Substitutions in a minibinder against a Caudoviricetes head-to-tail adaptor

The target was the head-to-tail adaptor from Caudoviricetes.

Target sequence: MTEQNPPLALTLTTSRPADAQEIDDLINGTGAMMWSWWSGWAKKTVDGVDGWEFAHDNADTEIEGAGDVTTWVSNQQIFDAAGRFIAEGRLQYDVKDVMTESIGYLDASDADVVLQYAVLGEAIFG

Starting binder sequence: MIKFFKGMSDEEIKRKLKKSIESLIEAIEERDEEMARAQAHKIIILIIAADDKEAADEYVNGL

Structure prediction before any mutation:
Amino acid sequence: MTEQNPPLALTLTTSRPADAQEIDDLINGTGAMMWSWWSGWAKKTVDGVDGWEFAHDNADTEIEGAGDVTTWVSNQQIFDAAGRFIAEGRLQYDVKDVMTESIGYLDASDADVVLQYAVLGEAIFG
Amino acid sequence: MIKFFKGMSDEEIKRKLKKSIESLIEAIEERDEEMARAQAHKIIILIIAADDKEAADEYVNGL
Repeated sequence: MTEQNPPLALTLTTSRPADAQEIDDLINGTGAMMWSWWSGWAKKTVDGVDGWEFAHDNADTEIEGAGDVTTWVSNQQIFDAAGRFIAEGRLQYDVKDVMTESIGYLDASDADVVLQYAVLGEAIFG
Repeated sequence: MIKFFKGMSDEEIKRKLKKSIESLIEAIEERDEEMARAQAHKIIILIIAADDKEAADEYVNGL
């Protein structure tokens, strides 16, 4: 039995200070909310934790005619989702600006994927 | 150029228009001016998409 060699990888880990304004810019400034599966978004603090509540399409295809689903995520969950997107090697444009200044420099397609990661755990729609 | 409306049927566009109108009304009731403006803009874009999806895509990409 022959196994394929795993791909070689150089793993880099980095972090920077982050600002909640970056999330506002991600949601409101990138065009991400223009995708049809986002129907509402608002800041919301839950149990003292700042975050955002999203109304979005129901991803469960076994529930026909289901209305919008509402999901709350913390600010840190959104940053964790952005970190996942970057770690997957998917950030190809505006890399310096995203890495050093703001996740609000993501384009509408990438920002949408980051928000789906945070809200849905995966990029389901699109 | 991002293809926001690729593959959307006329029925799906109509459904999304209804949702955005409902969200706009809710935003007005809650005095959420920022959301109201955002939903109004989304309604305009969906009206464009109902006629010509490529034109709607071009409009959003130019923002």

All structures and outcomes here were predicted by computer, and none was tested experimentally.

Mutant 1. The substitution Lys42 to Trp was made in the binder's second helix, where the lysine hydrogen-bonded to the target backbone at Met33, Trp35 and Trp38 and rested against Met34. It was predicted to weaken binding, so the starting design remained the baseline. The mutant could not be placed reliably, probably because a bulky indole cannot replace an amino group that serves several backbone carbonyls.

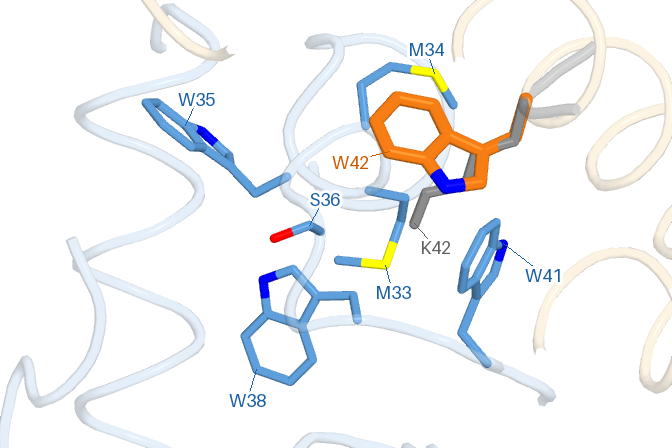
Lys42 to Trp, with the old side chain gray, the new one orange, and target Met33, Met34, Trp35, Ser36, Trp38 and Trp41 blue. Dashes in these pictures mark polar contacts in a single prediction; the text follows the consensus of the predictions, so the two can differ.

Mutant 2. Lys19 to Glu reversed a charge in the first helix that formed a salt bridge with target Asp68. The change was predicted to be harmful. No dependable binding arrangement emerged, but repulsion from Asp68 was a plausible cause.

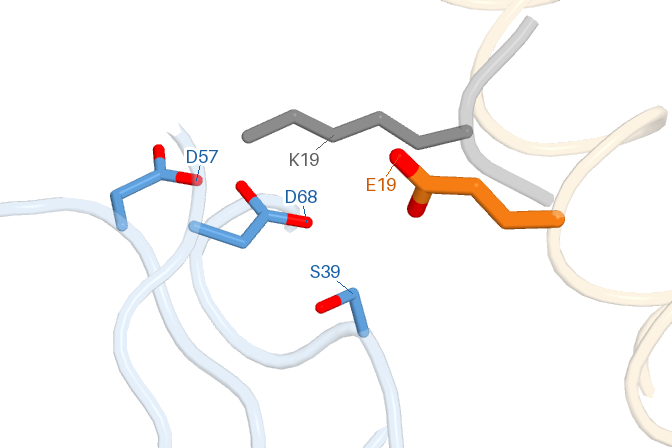
Lys19 to Glu, with target Ser39, Asp57 and Asp68.

Mutant 3. Glu12 to Asp shortened a first-helix side chain that only grazed target Ser36. This was predicted to impair binding. The binder's placement became uncertain, which so marginal a contact did not explain.

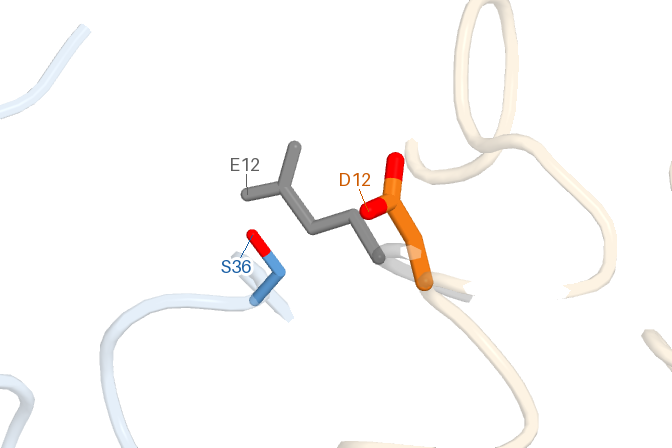
Glu12 to Asp, with target Ser36.

Mutant 4. Ser23 to Tyr enlarged a first-helix residue that lightly touched target Ser39. The modelled interface improved greatly, and this mutant became the baseline. The tyrosine lay across target strand residues Gly40, Trp41, Ala42, Glu53 and Ala55 and hydrogen-bonded to Glu53. Its ring apparently covered a surface beyond the reach of serine, outweighing losses that included the salt bridge from binder Lys19 to target Asp68.

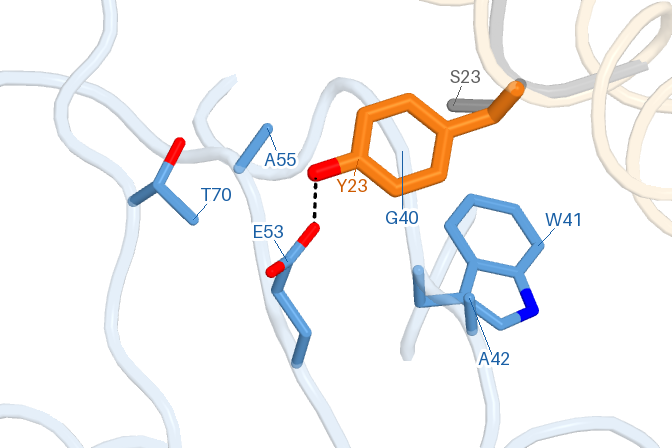
Ser23 to Tyr, with target Gly40, Trp41, Ala42, Glu53, Ala55 and Thr70.

Mutant 5. Glu26 to Asp altered a first-helix residue that paired with target Lys44 but also sat near the like-charged Glu53. The substitution was predicted to be harmless, and the baseline stood. Aspartate made no lasting target contact, so the lost attraction and the relieved repulsion may have cancelled.

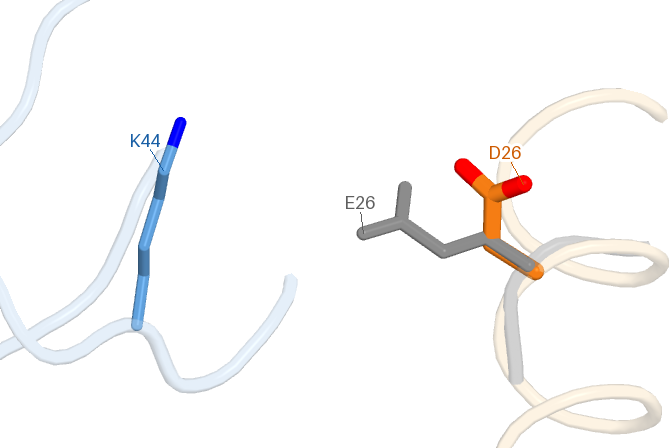
Glu26 to Asp, with target Lys44.

Mutant 6. Arg15 to Glu and Lys19 to Glu were combined in the first helix. The arginine had formed a salt bridge with target Asp57, bonded to the Ala66 backbone and touched Gly67; the lysine had lain against target Ser39, Ala55 and Asp68. Together they were predicted to diminish binding sharply. The binder shifted, Glu15 had no stable partner, and Glu19 hydrogen-bonded to target Ser39 but sat close to Asp57 and Asp68. As suspected for mutant 2, this acidic patch probably repelled the added negative charge.

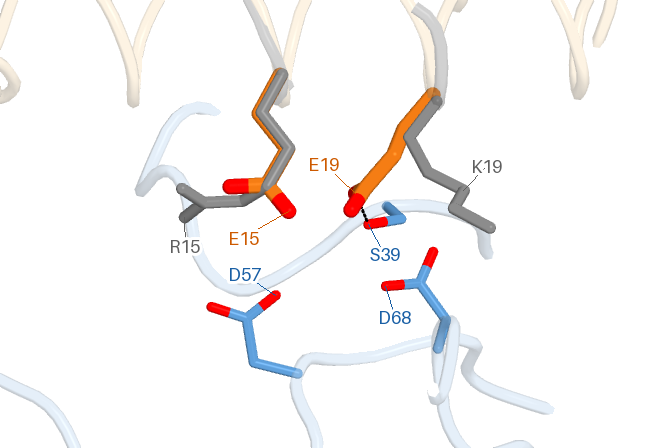
Arg15 to Glu and Lys19 to Glu, with target Ser39, Asp57 and Asp68.

Mutant 7. Phe4 to Val, in the binder's opening loop, accompanied Tyr23 to Leu. The phenylalanine had contacted target Met34 and Trp35 and bonded through its backbone to Ser36, while the tyrosine covered the target strands. The modelled interface deteriorated. Val4 met target Trp35 and Trp37, and Leu23 merely brushed target Ser39. Given mutant 4, losing the tyrosine was a likely cause, although the two effects were not separated.

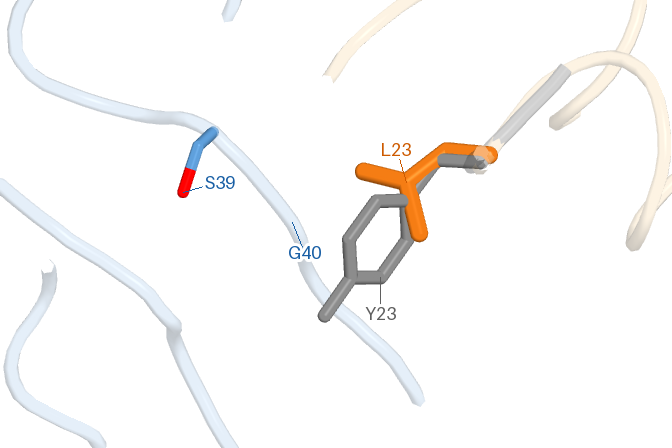
Tyr23 to Leu, with target Ser39 and Gly40.

Mutant 8. Ala38 to Ser added a hydroxyl in the second helix, where alanine made glancing contact with target Asn28 and Trp41. Binding was predicted to weaken severely. The serine pressed against target Gly40 and Trp41 and bonded to the Trp41 backbone, while binder Phe4 and Lys16 lost hydrogen bonds to target Ser36 and Ser39, respectively. Satisfying the hydroxyl may have disturbed more valuable interactions.

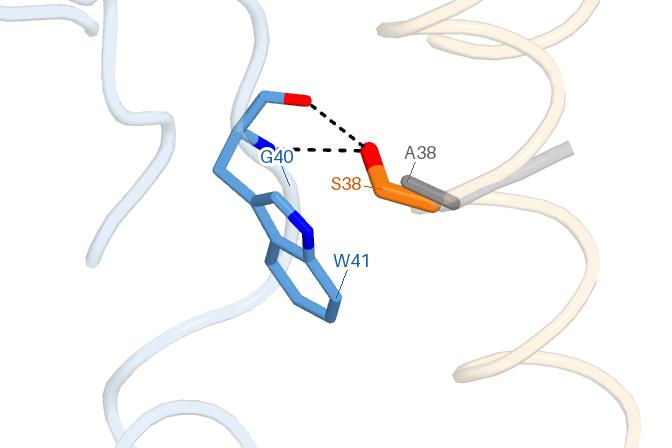
Ala38 to Ser, with target Gly40 and Trp41.

Mutant 9. Ile2 to Lys changed a loop residue resting on target Trp35, and Gln39 to Leu changed a second-helix residue that touched target Trp41 and bonded to its backbone and that of Ser39. The pair was predicted to strengthen binding and entered the baseline. Lys2 only skimmed target Gly126, while Leu39 kept the Trp41 contact. Binder Ser20 gained a backbone hydrogen bond with target Ser39, and binder Asp32 a salt bridge with target Lys43. Leucine may have suited the aromatic surface better, but neither substitution could be credited alone.

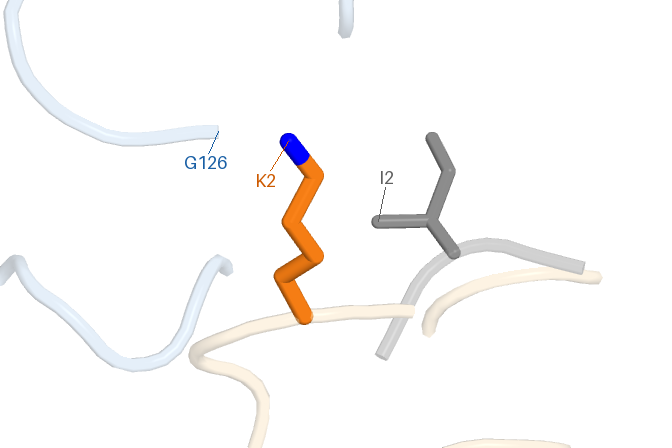
Ile2 to Lys, with target Gly126.

Mutant 10. Lys16 to Asn was paired with Ala38 to Phe. The lysine, in the first helix, hydrogen-bonded to target Ser39 and the Ser36 backbone and formed salt bridges with Asp57 and Asp68; the alanine sat against target Asn28. The combination was predicted to be very harmful. No trustworthy complex was obtained. Asparagine lacks lysine's charge and reach, and phenylalanine may have crowded the interface, so either could have been responsible.

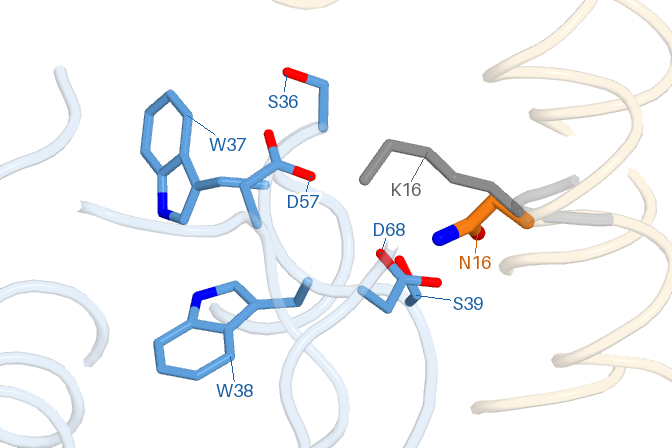
Lys16 to Asn, with target Ser36, Trp37, Trp38, Ser39, Asp57 and Asp68.

Mutant 11. Lys16 to Thr replaced the same lysine between the target's serines and aspartates, and Leu39 to Phe enlarged the residue on target Trp41. These substitutions were predicted to impair binding greatly. The binder moved, and Thr16 scarcely reached target Ser36, although Phe39 still lay on Trp41. Loss of the lysine's polar network was the simplest explanation shared with mutant 10, though neither mutant isolated it.

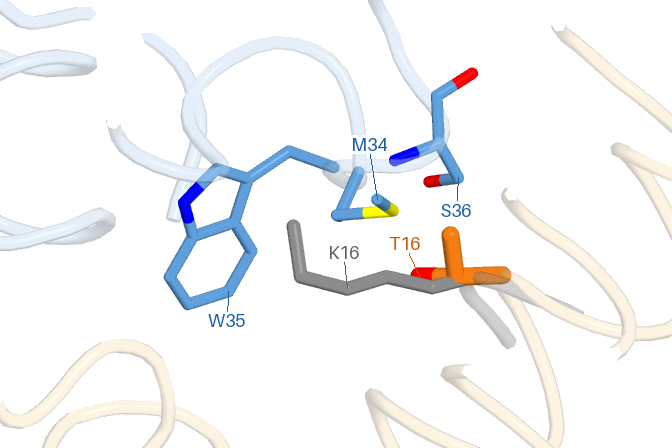
Lys16 to Thr, with target Met34, Trp35 and Ser36.

Mutant 12. Ile43 to Val trimmed a second-helix residue with no persistent target contact. Predicted binding was essentially unchanged, and the baseline was kept. Valine also stayed clear of the target, which probably explained the tolerance.

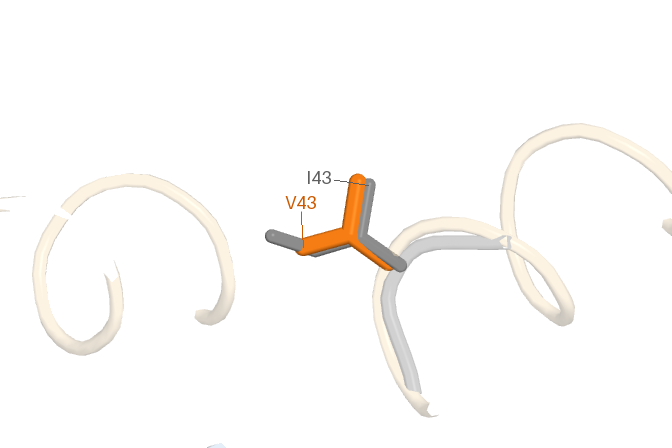
Ile43 to Val, with no target residue near enough to show.

Mutant 13. Phe4 to Tyr added a hydroxyl to a loop residue that, in this baseline, only brushed target Trp35 and Ser36. The change was predicted to be neutral and was not retained. Tyrosine contacted target Trp35, Trp37 and Gly126, suggesting that extra packing by this loop added little.

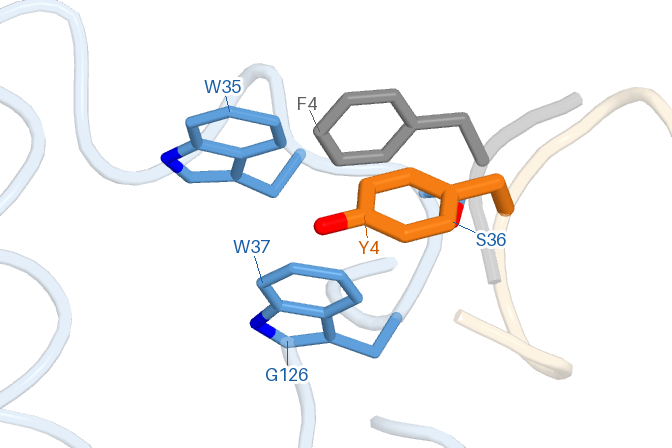
Phe4 to Tyr, with target Trp35, Ser36, Trp37 and Gly126.

Mutant 14. Ile45 to Ala cut back a second-helix side chain that leaned on target Met34. It was predicted to boost binding and was carried into the baseline. Alanine made no stable target contact, but binder Phe4 regained its packing against target Met34 and a backbone hydrogen bond with Ser36, and binder Lys2 reached target Ala108. Removing bulk may have let the opening loop settle more closely.

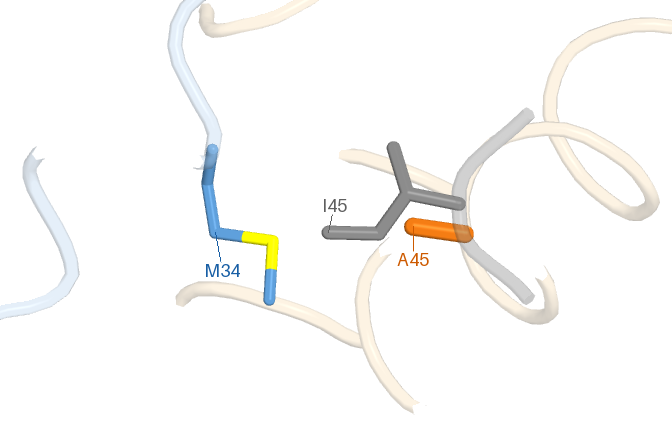
Ile45 to Ala, with target Met34.

Mutant 15. His41 to Asp placed an acid in the second helix, where histidine grazed target Met34. The modelled interface neither improved nor deteriorated, leaving the baseline in place. Aspartate touched Met34 just as faintly, consistent with a peripheral position.

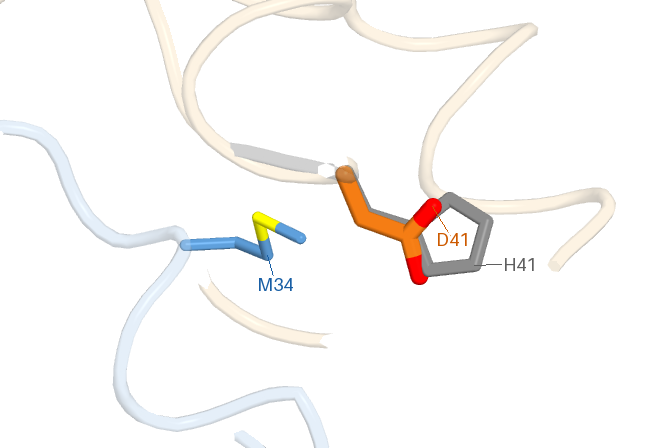
His41 to Asp, with target Met34.

Mutant 16. Glu12 to Met removed a first-helix negative charge near target Asp57. This was predicted to leave binding about the same, and it was not adopted. Methionine made only slight contact with Asp57, so any repulsion it relieved was probably minor.

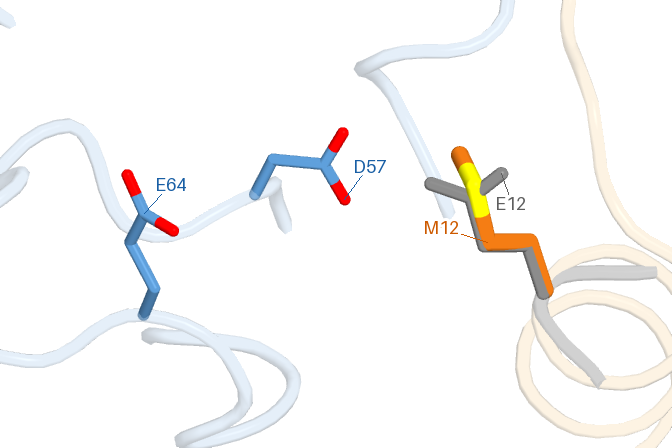
Glu12 to Met, with target Asp57 and Glu64.

The best design was mutant 14, which carried Ile2 to Lys, Ser23 to Tyr, Gln39 to Leu and Ile45 to Ala. Its interface was modelled with confidence, and it was predicted to bind far better than the starting design.

Final binder sequence: MKKFFKGMSDEEIKRKLKKSIEYLIEAIEERDEEMARALAHKIIALIIAADDKEAADEYVNGL

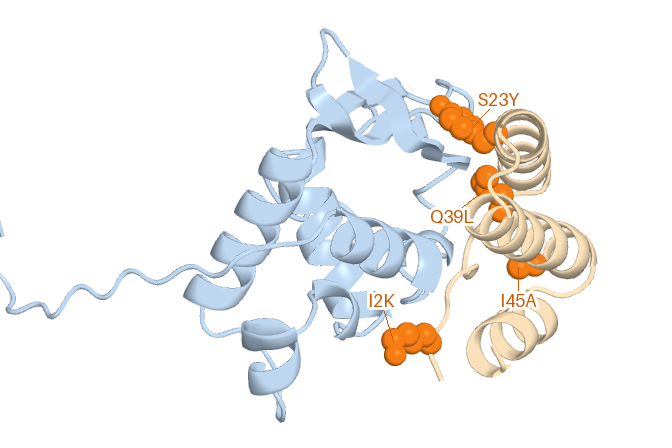
The final complex, with the target pale blue, the binder pale orange and the substituted side chains as orange spheres.

The predictions favored a binder with tyrosine at position 23, covering the target strands around Trp41 and bonding to Glu53. They also favored long, positively charged side chains at binder positions 15, 16 and 19, facing target Asp57 and Asp68, although 15 and 16 were varied only in double mutants. Lysine suited position 42, where it bonded to the target backbone between Met33 and Trp38.

Around these anchors, the preferred design set nonpolar Met35 and Leu39 against target Trp41, and an aromatic residue at position 4 against target Met34 and Trp35. Alanine was favored at binder positions 38 and 45, while positions 26, 41 and 43 tolerated the substitutions tried. The predictions argued against adding acids opposite the target's aspartates, shortening Glu12 to Asp, replacing the anchoring lysines or tyrosine, and adding polarity or possibly bulk at position 38.